The target is a transcriptional regulatory family protein from Actinomycetes, possibly a single domain of it.

Target sequence: MIRDGREVHLTPTEWSMLAVLVRNRGKLVGQKELLHEVWGPAYSSETHYLRVYLAQLRRKLEIDPAHPKHLLTEAGMGYRFQE

Starting binder sequence: PPEPDFSEEELALIKEMQAQFKRAAREAREKGLSSSEYIKEIVRVVESYQKEFFRLRRRRRAQ

Folding the sequences together gives this model.
């Protein structure tokens, strides 16, 4: 549960990232693919953007952002949304 | 990190998605729903908008 009573607001970037992950729920989305989908095809190596925004999403959506249950990292490979 | 570019149409759809999510979150809180039920509501909201969102983005990026 996201902090009791707190209203959740996601920015456009956060929604865009979440939409890509949800469209592919249960499946690994690679770092490059996620960058391309959210920022566009000119972005291929800026993988640290993903870490920043994933942390923001986890803070807003996970009960315990340090031990996420839904917004998962596959180390060195990418990210996965698990229902 | 920089924000991606979003068209006015994409931003309007995101505003609708955010409004529906805020309503769903409020209702879940009022009903005392579990965190797993809360996550299902997020998925439901995203799925209801994702086809149009990705259609708009493909159109913009194909040009």
């Amino acid at each position: 549960m996201i902090r009791d009573g707190r209203e959740v607001h996601l920015t456009p970037t956060e929604w865009s990232m979440l939409a890509v992950l949800v469209r592919n729920r249960g499946k690994l989305v690679g770092q490059k693919e996620l960058l391309h989908e959210v920022w566009g095809p000119a972005y291929s190596s800026e993988t640290h953007y993903l870490r920043v925004y994933l942390a923001q999403l986890r803070r807003k959506l996970e009960i315990d952002p340090a031990h996420p249950k839904h917004l998962l990292t596959e180390a060195g490979m990418g990210y996965r949304f698990q229902e | 990190p920089p924000e991606p570019d979003f068209s006015e149409e994409e931003l309007a759809l995101i505003k609708e998605m955010q409004a529906q999510f805020k309503r769903a979150a409020r209702e879940a809180r009022e009903k005392g729903l579990s965190s797993s039920e809360y996550i299902k509501e997020i998925v439901r909201v995203v799925e209801s908008y994702q086809k149009e969102f990705f259609r708009l983005r493909r159109r913009r990026r194909a040009q």

All structures and effects on binding described here come from computation, and none has been measured.

The mutant Ile39Asn+Val46Leu+Glu47Leu+Phe54Asp ranks lower than the starting binder, which remains the parent. All four mutations lie in helix 2. Leu46 keeps the valine's contacts with target Trp15, Leu18, Ala19 and Val22, while Leu47 touches target Arg25 without the former salt bridge. Asn39 trades packing against target His70 and Phe81 for a hydrogen bond to His70, and Asp54 gains a salt bridge to target Arg23 but leaves Ala19 and Val20. Lost nonpolar contact may outweigh the new polar pairs, although no mutation is isolated.

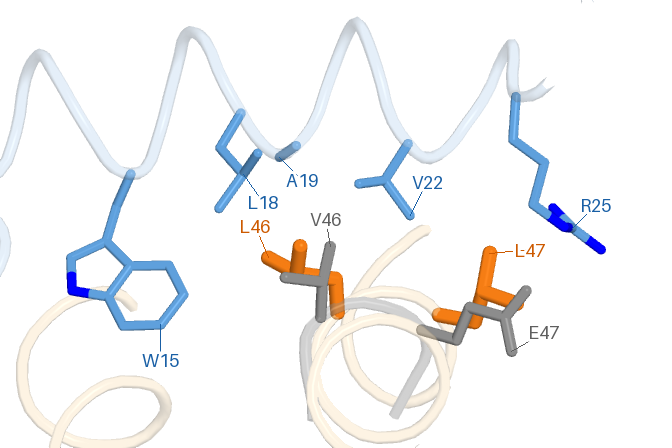
Val46Leu+Glu47Leu, with old side chains in gray, new ones in orange, and target Trp15, Leu18, Ala19, Val22 and Arg25 in blue. Dashes in these pictures mark polar contacts in a single prediction; the text counts only contacts that most of the models share.

Gln18Asn, in helix 1, is computed to be favorable and is carried forward. The shorter amide gives up a hydrogen bond to the target's Val8 backbone, but still bonds to its Leu10 backbone and Trp15 and rests against its His9. Elsewhere, binder Arg57 gains a salt bridge to target Glu37. Asparagine may simply fit this site with less strain.

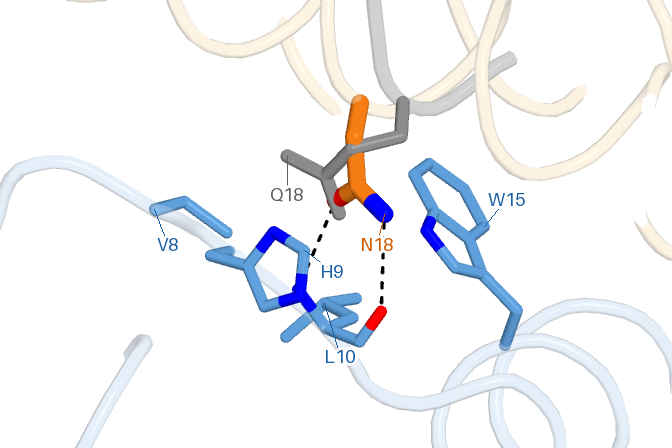
Gln18Asn beside target Val8, His9, Leu10 and Trp15.

Ile14Thr ranks about level with the parent and is not retained. Threonine, β-branched like isoleucine, meets the same target residues, Pro12 and Trp15, suggesting that this helix 1 position tolerates a smaller, more polar side chain.

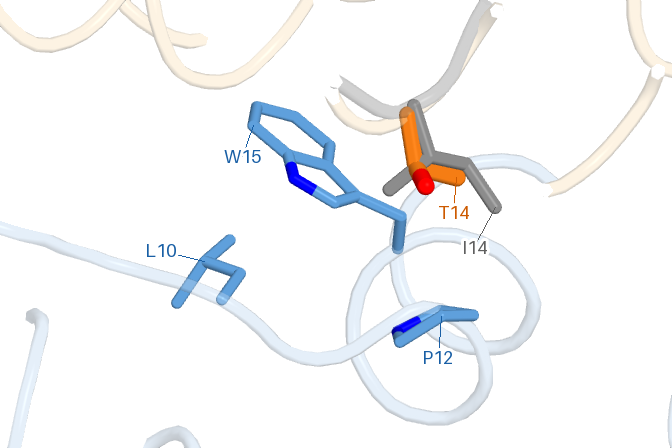
Ile14Thr with target Leu10, Pro12 and Trp15.

Ile39Tyr is computed to be neutral, so the parent stands. The ring takes over the isoleucine's packing against target His70 and Phe81. In the binder's other helix, Asn18 and Phe21 lose contact with target Trp15 while Met17 reaches target Leu10, so gains and losses may offset each other.

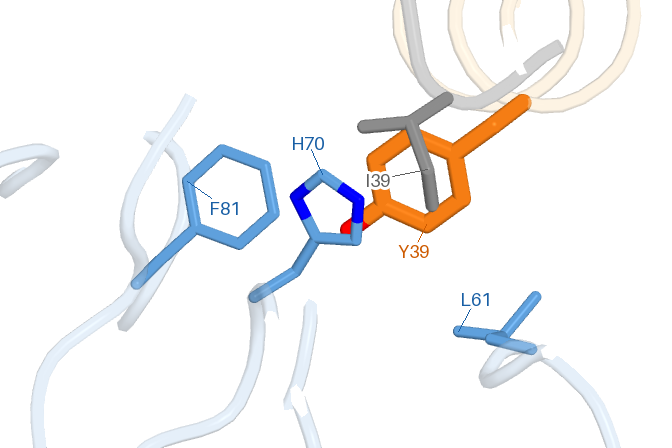
Ile39Tyr near target Leu61, His70 and Phe81.

Glu3Ala+Phe6Leu+Leu33Lys+Arg61Leu is computed to be unfavorable and is dropped. In the binder's N-terminal loop, Ala3 cannot make the glutamate's hydrogen bonds to target Thr13 and Tyr53, and Leu6 keeps target Pro12 but loses Thr13 and Ser16. Near the C-terminus, binder Leu61 forfeits hydrogen bonds to the target backbone at His36, Glu37 and Val38. Lys33, between the helices, only grazes target Met1, which probably does little to repay these losses.

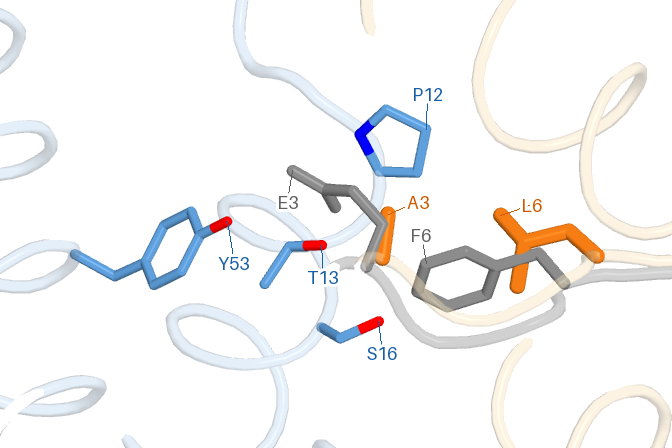
Glu3Ala+Phe6Leu with target Pro12, Thr13, Ser16 and Tyr53.

With Ile14Gln the ranking is essentially unchanged, and isoleucine stays. Glutamine also lies against target Pro12 and Trp15, presumably through its methylene groups. Neither branching nor a wholly nonpolar side chain appears necessary here.

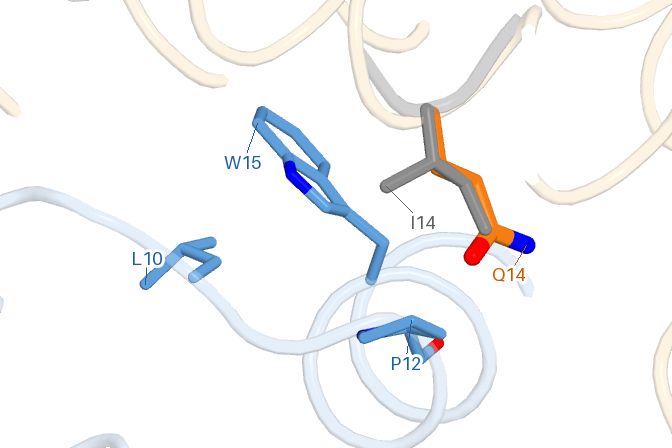
Ile14Gln beside target Leu10, Pro12 and Trp15.

Phe21Tyr ranks higher and joins Gln18Asn in the parent. This helix 1 ring stays on target Trp15, shifts from target Val8 to Arg6, and gains a hydrogen bond to the Arg6 backbone. Binder Val45 also comes against Trp15. The likely advantage is that a hydroxyl engages the target's main chain while aromatic packing is preserved.

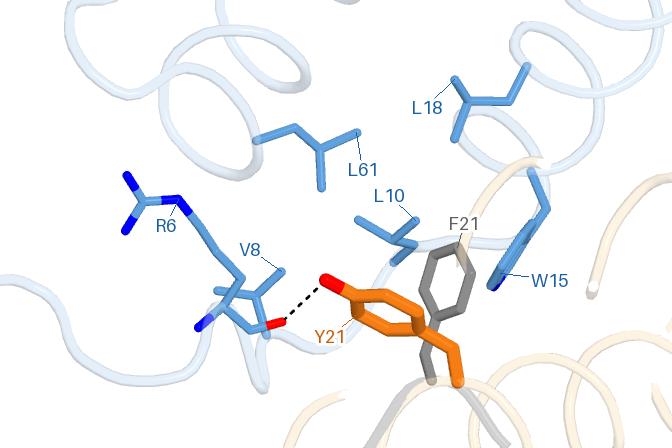
Phe21Tyr among target Arg6, Val8, Leu10, Trp15, Leu18 and Leu61.

Arg61Met is computed to make little difference and is not adopted. The arginine's hydrogen bonds to the target backbone at His36, Glu37 and Val38 give way to a methionine contact with target Gly40. Either those bonds contribute little, or a new salt bridge between binder Arg26 and target Glu7 compensates.

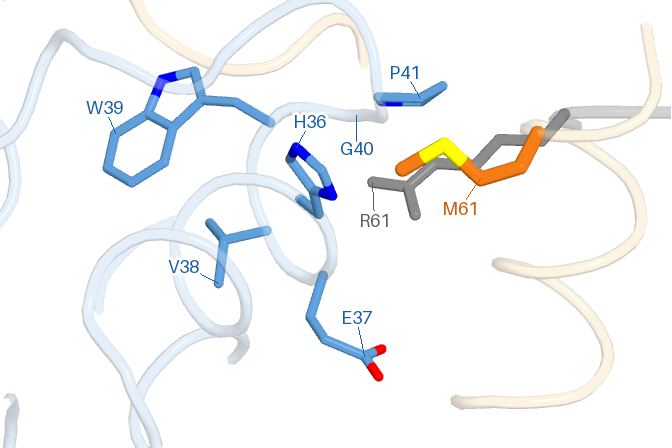
Arg61Met along the target segment from His36 to Pro41.

Ser35Asn, early in helix 2, ranks alongside the parent and does not replace it. Asparagine keeps the contact with target Ile63 and adds target Met1, while binder Lys22 loses its hydrogen bond to target His9. The larger side chain seems to be accommodated without net benefit.

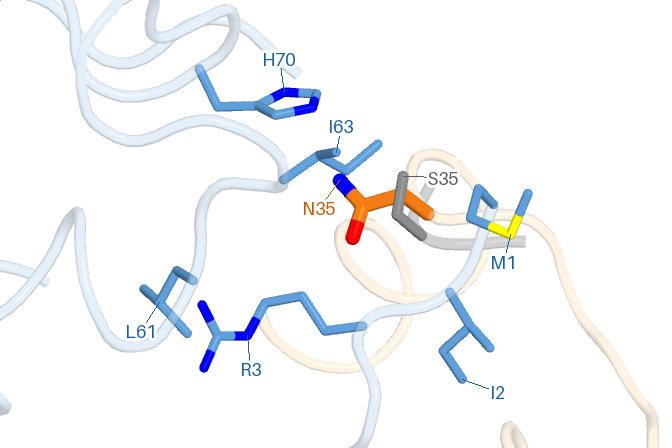
Ser35Asn near target Met1, Leu61, Ile63 and His70.

Val45Lys is computed to be unfavorable, and valine is kept. In the parent this helix 2 residue leans on target Trp15, whereas lysine finds no lasting partner. Binder Ile42 also loses its contact with Trp15. A flexible, charged side chain is probably a poor match for the nonpolar cluster around that indole.

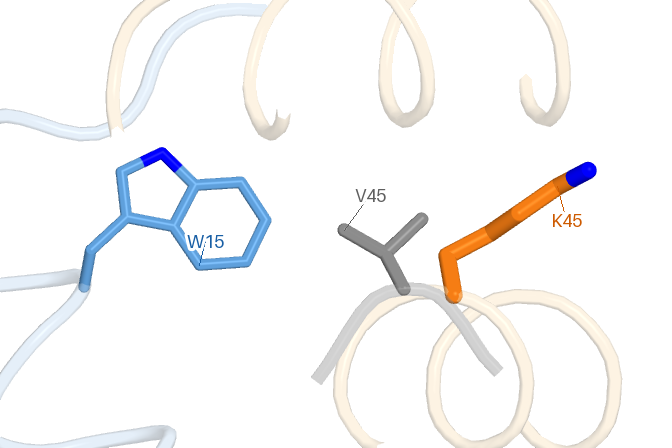
Val45Lys and target Trp15.

Arg57Ala leaves the ranking about where it was and is not carried forward. Truncation in helix 2 removes a salt bridge and a backbone hydrogen bond to target Glu37, but also ends a close approach to the like-charged target Arg23. Binder Arg61 now pairs with Glu37, so the two binder arginines may be partly redundant.

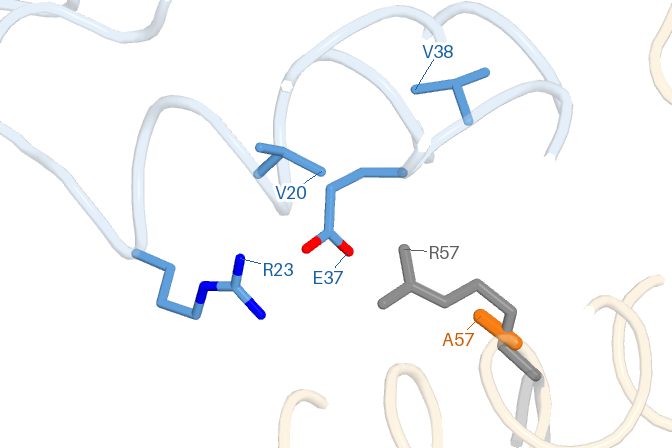
Arg57Ala with target Val20, Arg23, Glu37 and Val38.

Pro1Gly+Pro2Phe+Asn18Met+Phe53Trp ranks far lower than the parent and is discarded. Gly1 abandons the proline's contacts with target Tyr49, Val52 and Tyr53, although Phe2 spreads over target Trp39, Tyr43, Glu46 and Tyr49. Met18 occupies the asparagine's site without its hydrogen bonds to target Leu10 and Trp15. In helix 2, Trp53 keeps target Ser16 but loses Ala19. With three separate regions disturbed, the decline cannot be assigned to one mutation.

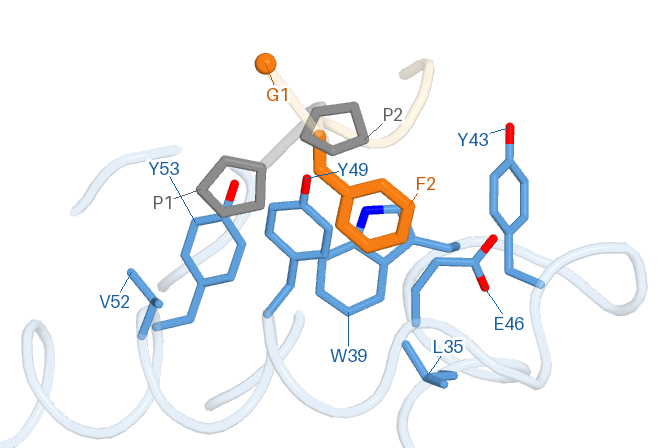
Pro1Gly+Pro2Phe with target Trp39, Tyr43, Glu46, Tyr49, Val52 and Tyr53.

The combination Glu3Leu+Met17Phe+Ala25Tyr+Val45Phe is computed to be unfavorable, leaving the parent in place. In helix 1, Phe17 adds target Leu10, and Tyr25 reaches target Ile2 and Val8 and bonds to the target's Arg3 backbone. However, Leu3 loses the hydrogen bonds to target Thr13 and Tyr53, and binder positions 18, 21 and 45 all disengage from target Trp15. The added rings may crowd the arrangement around this tryptophan.

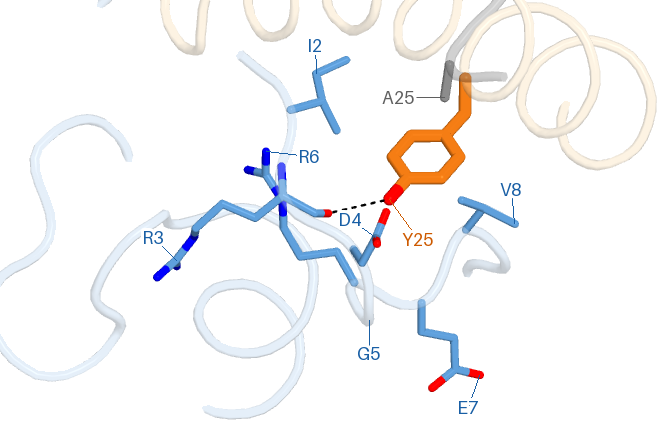
Ala25Tyr beside the target segment from Ile2 to Val8.

Pro2Leu is computed to be neutral, and the parent keeps proline. Leucine preserves the backbone hydrogen bond to target Trp39 and the contact with target Tyr49, and adds a backbone bond to target Tyr53. This loop position may act mostly through its main chain.

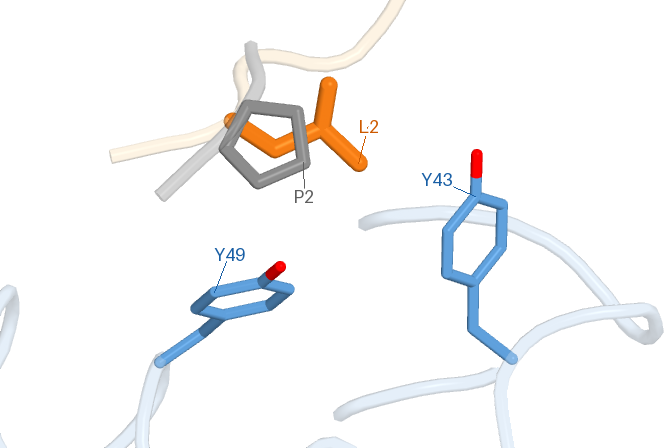
Pro2Leu near target Tyr43 and Tyr49.

Phe53Gln is computed to be strongly unfavorable and is rejected. The phenyl ring covers target Ser16 and Ala19, whereas glutamine makes no persistent contact with the target. Small residues on a helix leave a shallow surface that a flat, hydrophobic ring can shield from water, which plausibly explains so large an effect from a single mutation.

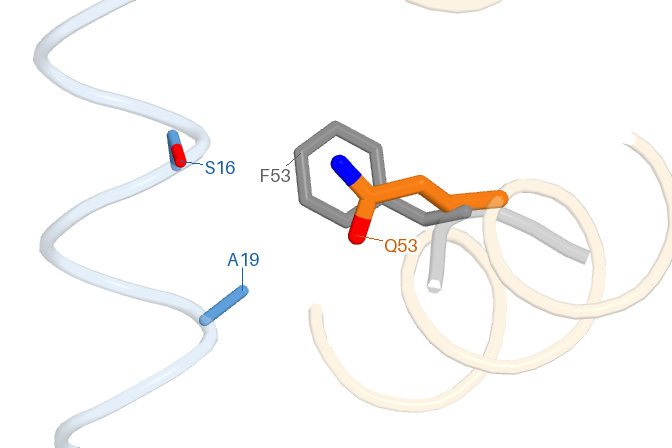
Phe53Gln opposite target Ser16 and Ala19.

Tyr21Glu ranks lower, so tyrosine remains. Glutamate touches target Val8 and Trp15 but loses the hydrogen bond to the target's Arg6 backbone. A carboxylate cannot donate to a carbonyl and is costly to bury. Together with Phe21Tyr, this suggests that both the ring and its hydroxyl matter.

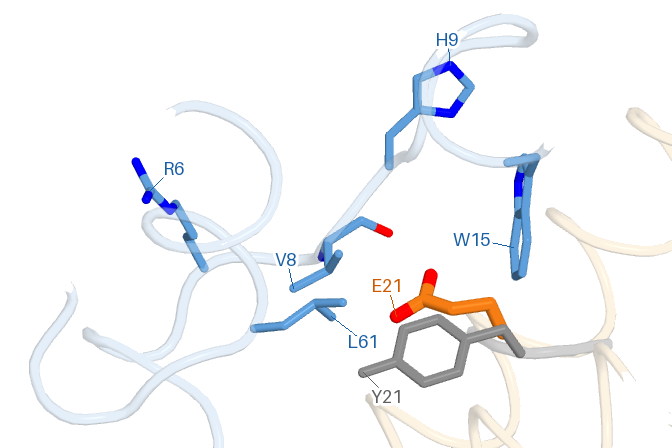
Tyr21Glu among target Arg6, Val8, His9, Trp15 and Leu61.

Pro2Ile+Ala25Val+Ser35Asn+Tyr38Phe ranks higher and becomes the parent. Phe38 gives up the tyrosine's hydrogen bond to the target's Gly5 backbone, keeps target Arg6 and gains target Leu61, whose backbone now bonds to binder Asn35. Binder Tyr21 also gains contact with target His9, Leu10 and Leu61. Binder Ile2 retains the backbone bond to target Trp39, and Val25 loses the alanine's contact with target Glu7. Closer packing around target Leu61 may underlie the gain, but Ser35Asn alone is neutral and the other mutations are not tested singly.

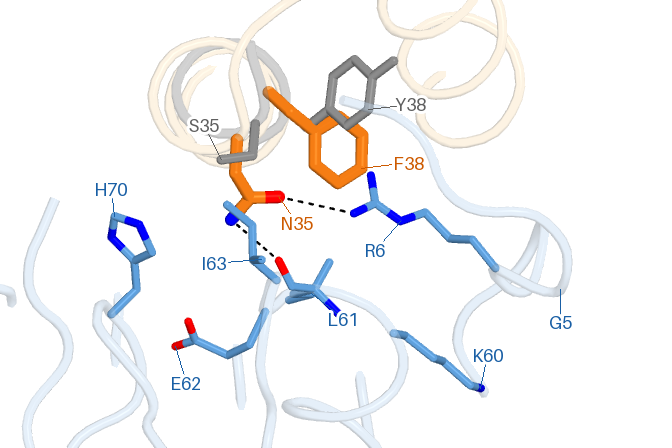
Ser35Asn+Tyr38Phe with target Gly5, Arg6, Leu61 and Ile63.

Pro4Ala+Ile14Leu+Lys22Leu+Gln50Met is computed to be unfavorable and is not kept. Ala4 and Leu14 retain their predecessors' partners, with Ala4 adding a backbone hydrogen bond to target Thr13. Leu22 only brushes target Val8 and His9, and Met50 settles against target Arg23. These local contacts do not explain the decline. It may reflect a more flexible loop or losses elsewhere, as binder Asn18, Phe38 and Val45 stop packing against target His9, Leu61 and Trp15, respectively.

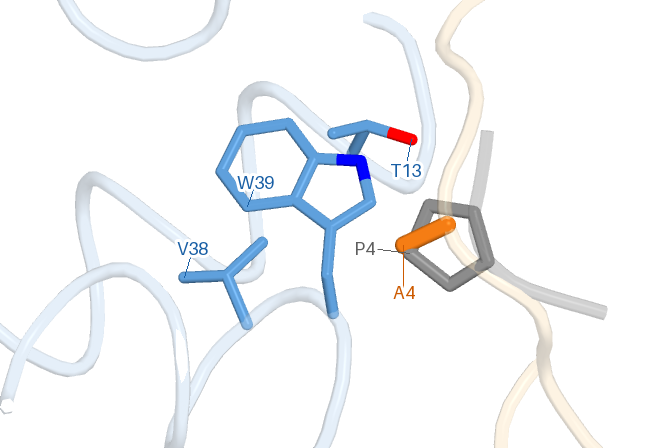
Pro4Ala beside target Thr13, Val38 and Trp39.

The best design overall carries Pro2Ile+Gln18Asn+Phe21Tyr+Ala25Val+Ser35Asn+Tyr38Phe. It ranks far higher than the starting binder, and its interface is predicted with confidence.

Final binder sequence: PIEPDFSEEELALIKEMNAQYKRAVREAREKGLSNSEFIKEIVRVVESYQKEFFRLRRRRRAQ

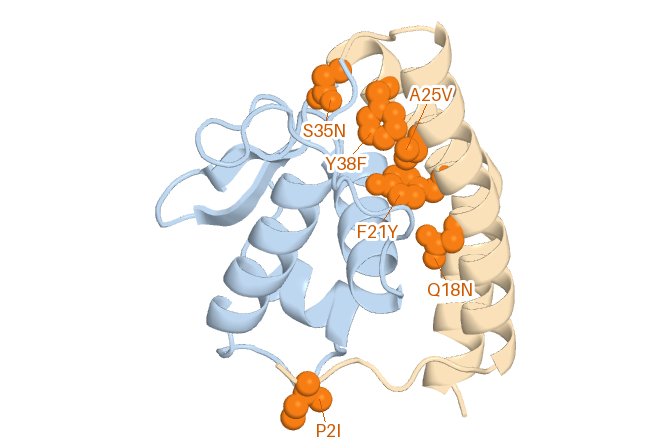
The final complex, with the target in pale blue, the binder in pale orange and side chains that differ from the start as orange spheres.

The predictions favor a binder that surrounds target Trp15 with fitted side chains and hydrogen bonds to the nearby backbone. On the binder, this means a short amide at position 18, tyrosine at 21 and compact nonpolar residues at 45 and 46. Phenylalanine at 53, over target Ser16 and Ala19, is the clearest single requirement. Evidence from combined mutations also supports binder Asn35 and Phe38 against target Leu61, the helix 2 contacts of Glu47 and Phe54, and an N-terminal loop that keeps Pro1, Glu3, Pro4 and Phe6. Binder positions 2, 14, 39, 57 and 61 tolerate the single mutations tried. The predictions disfavor glutamate at 21, lysine at 45, glutamine at 53, and combinations that add peripheral contacts while loosening those around target Trp15.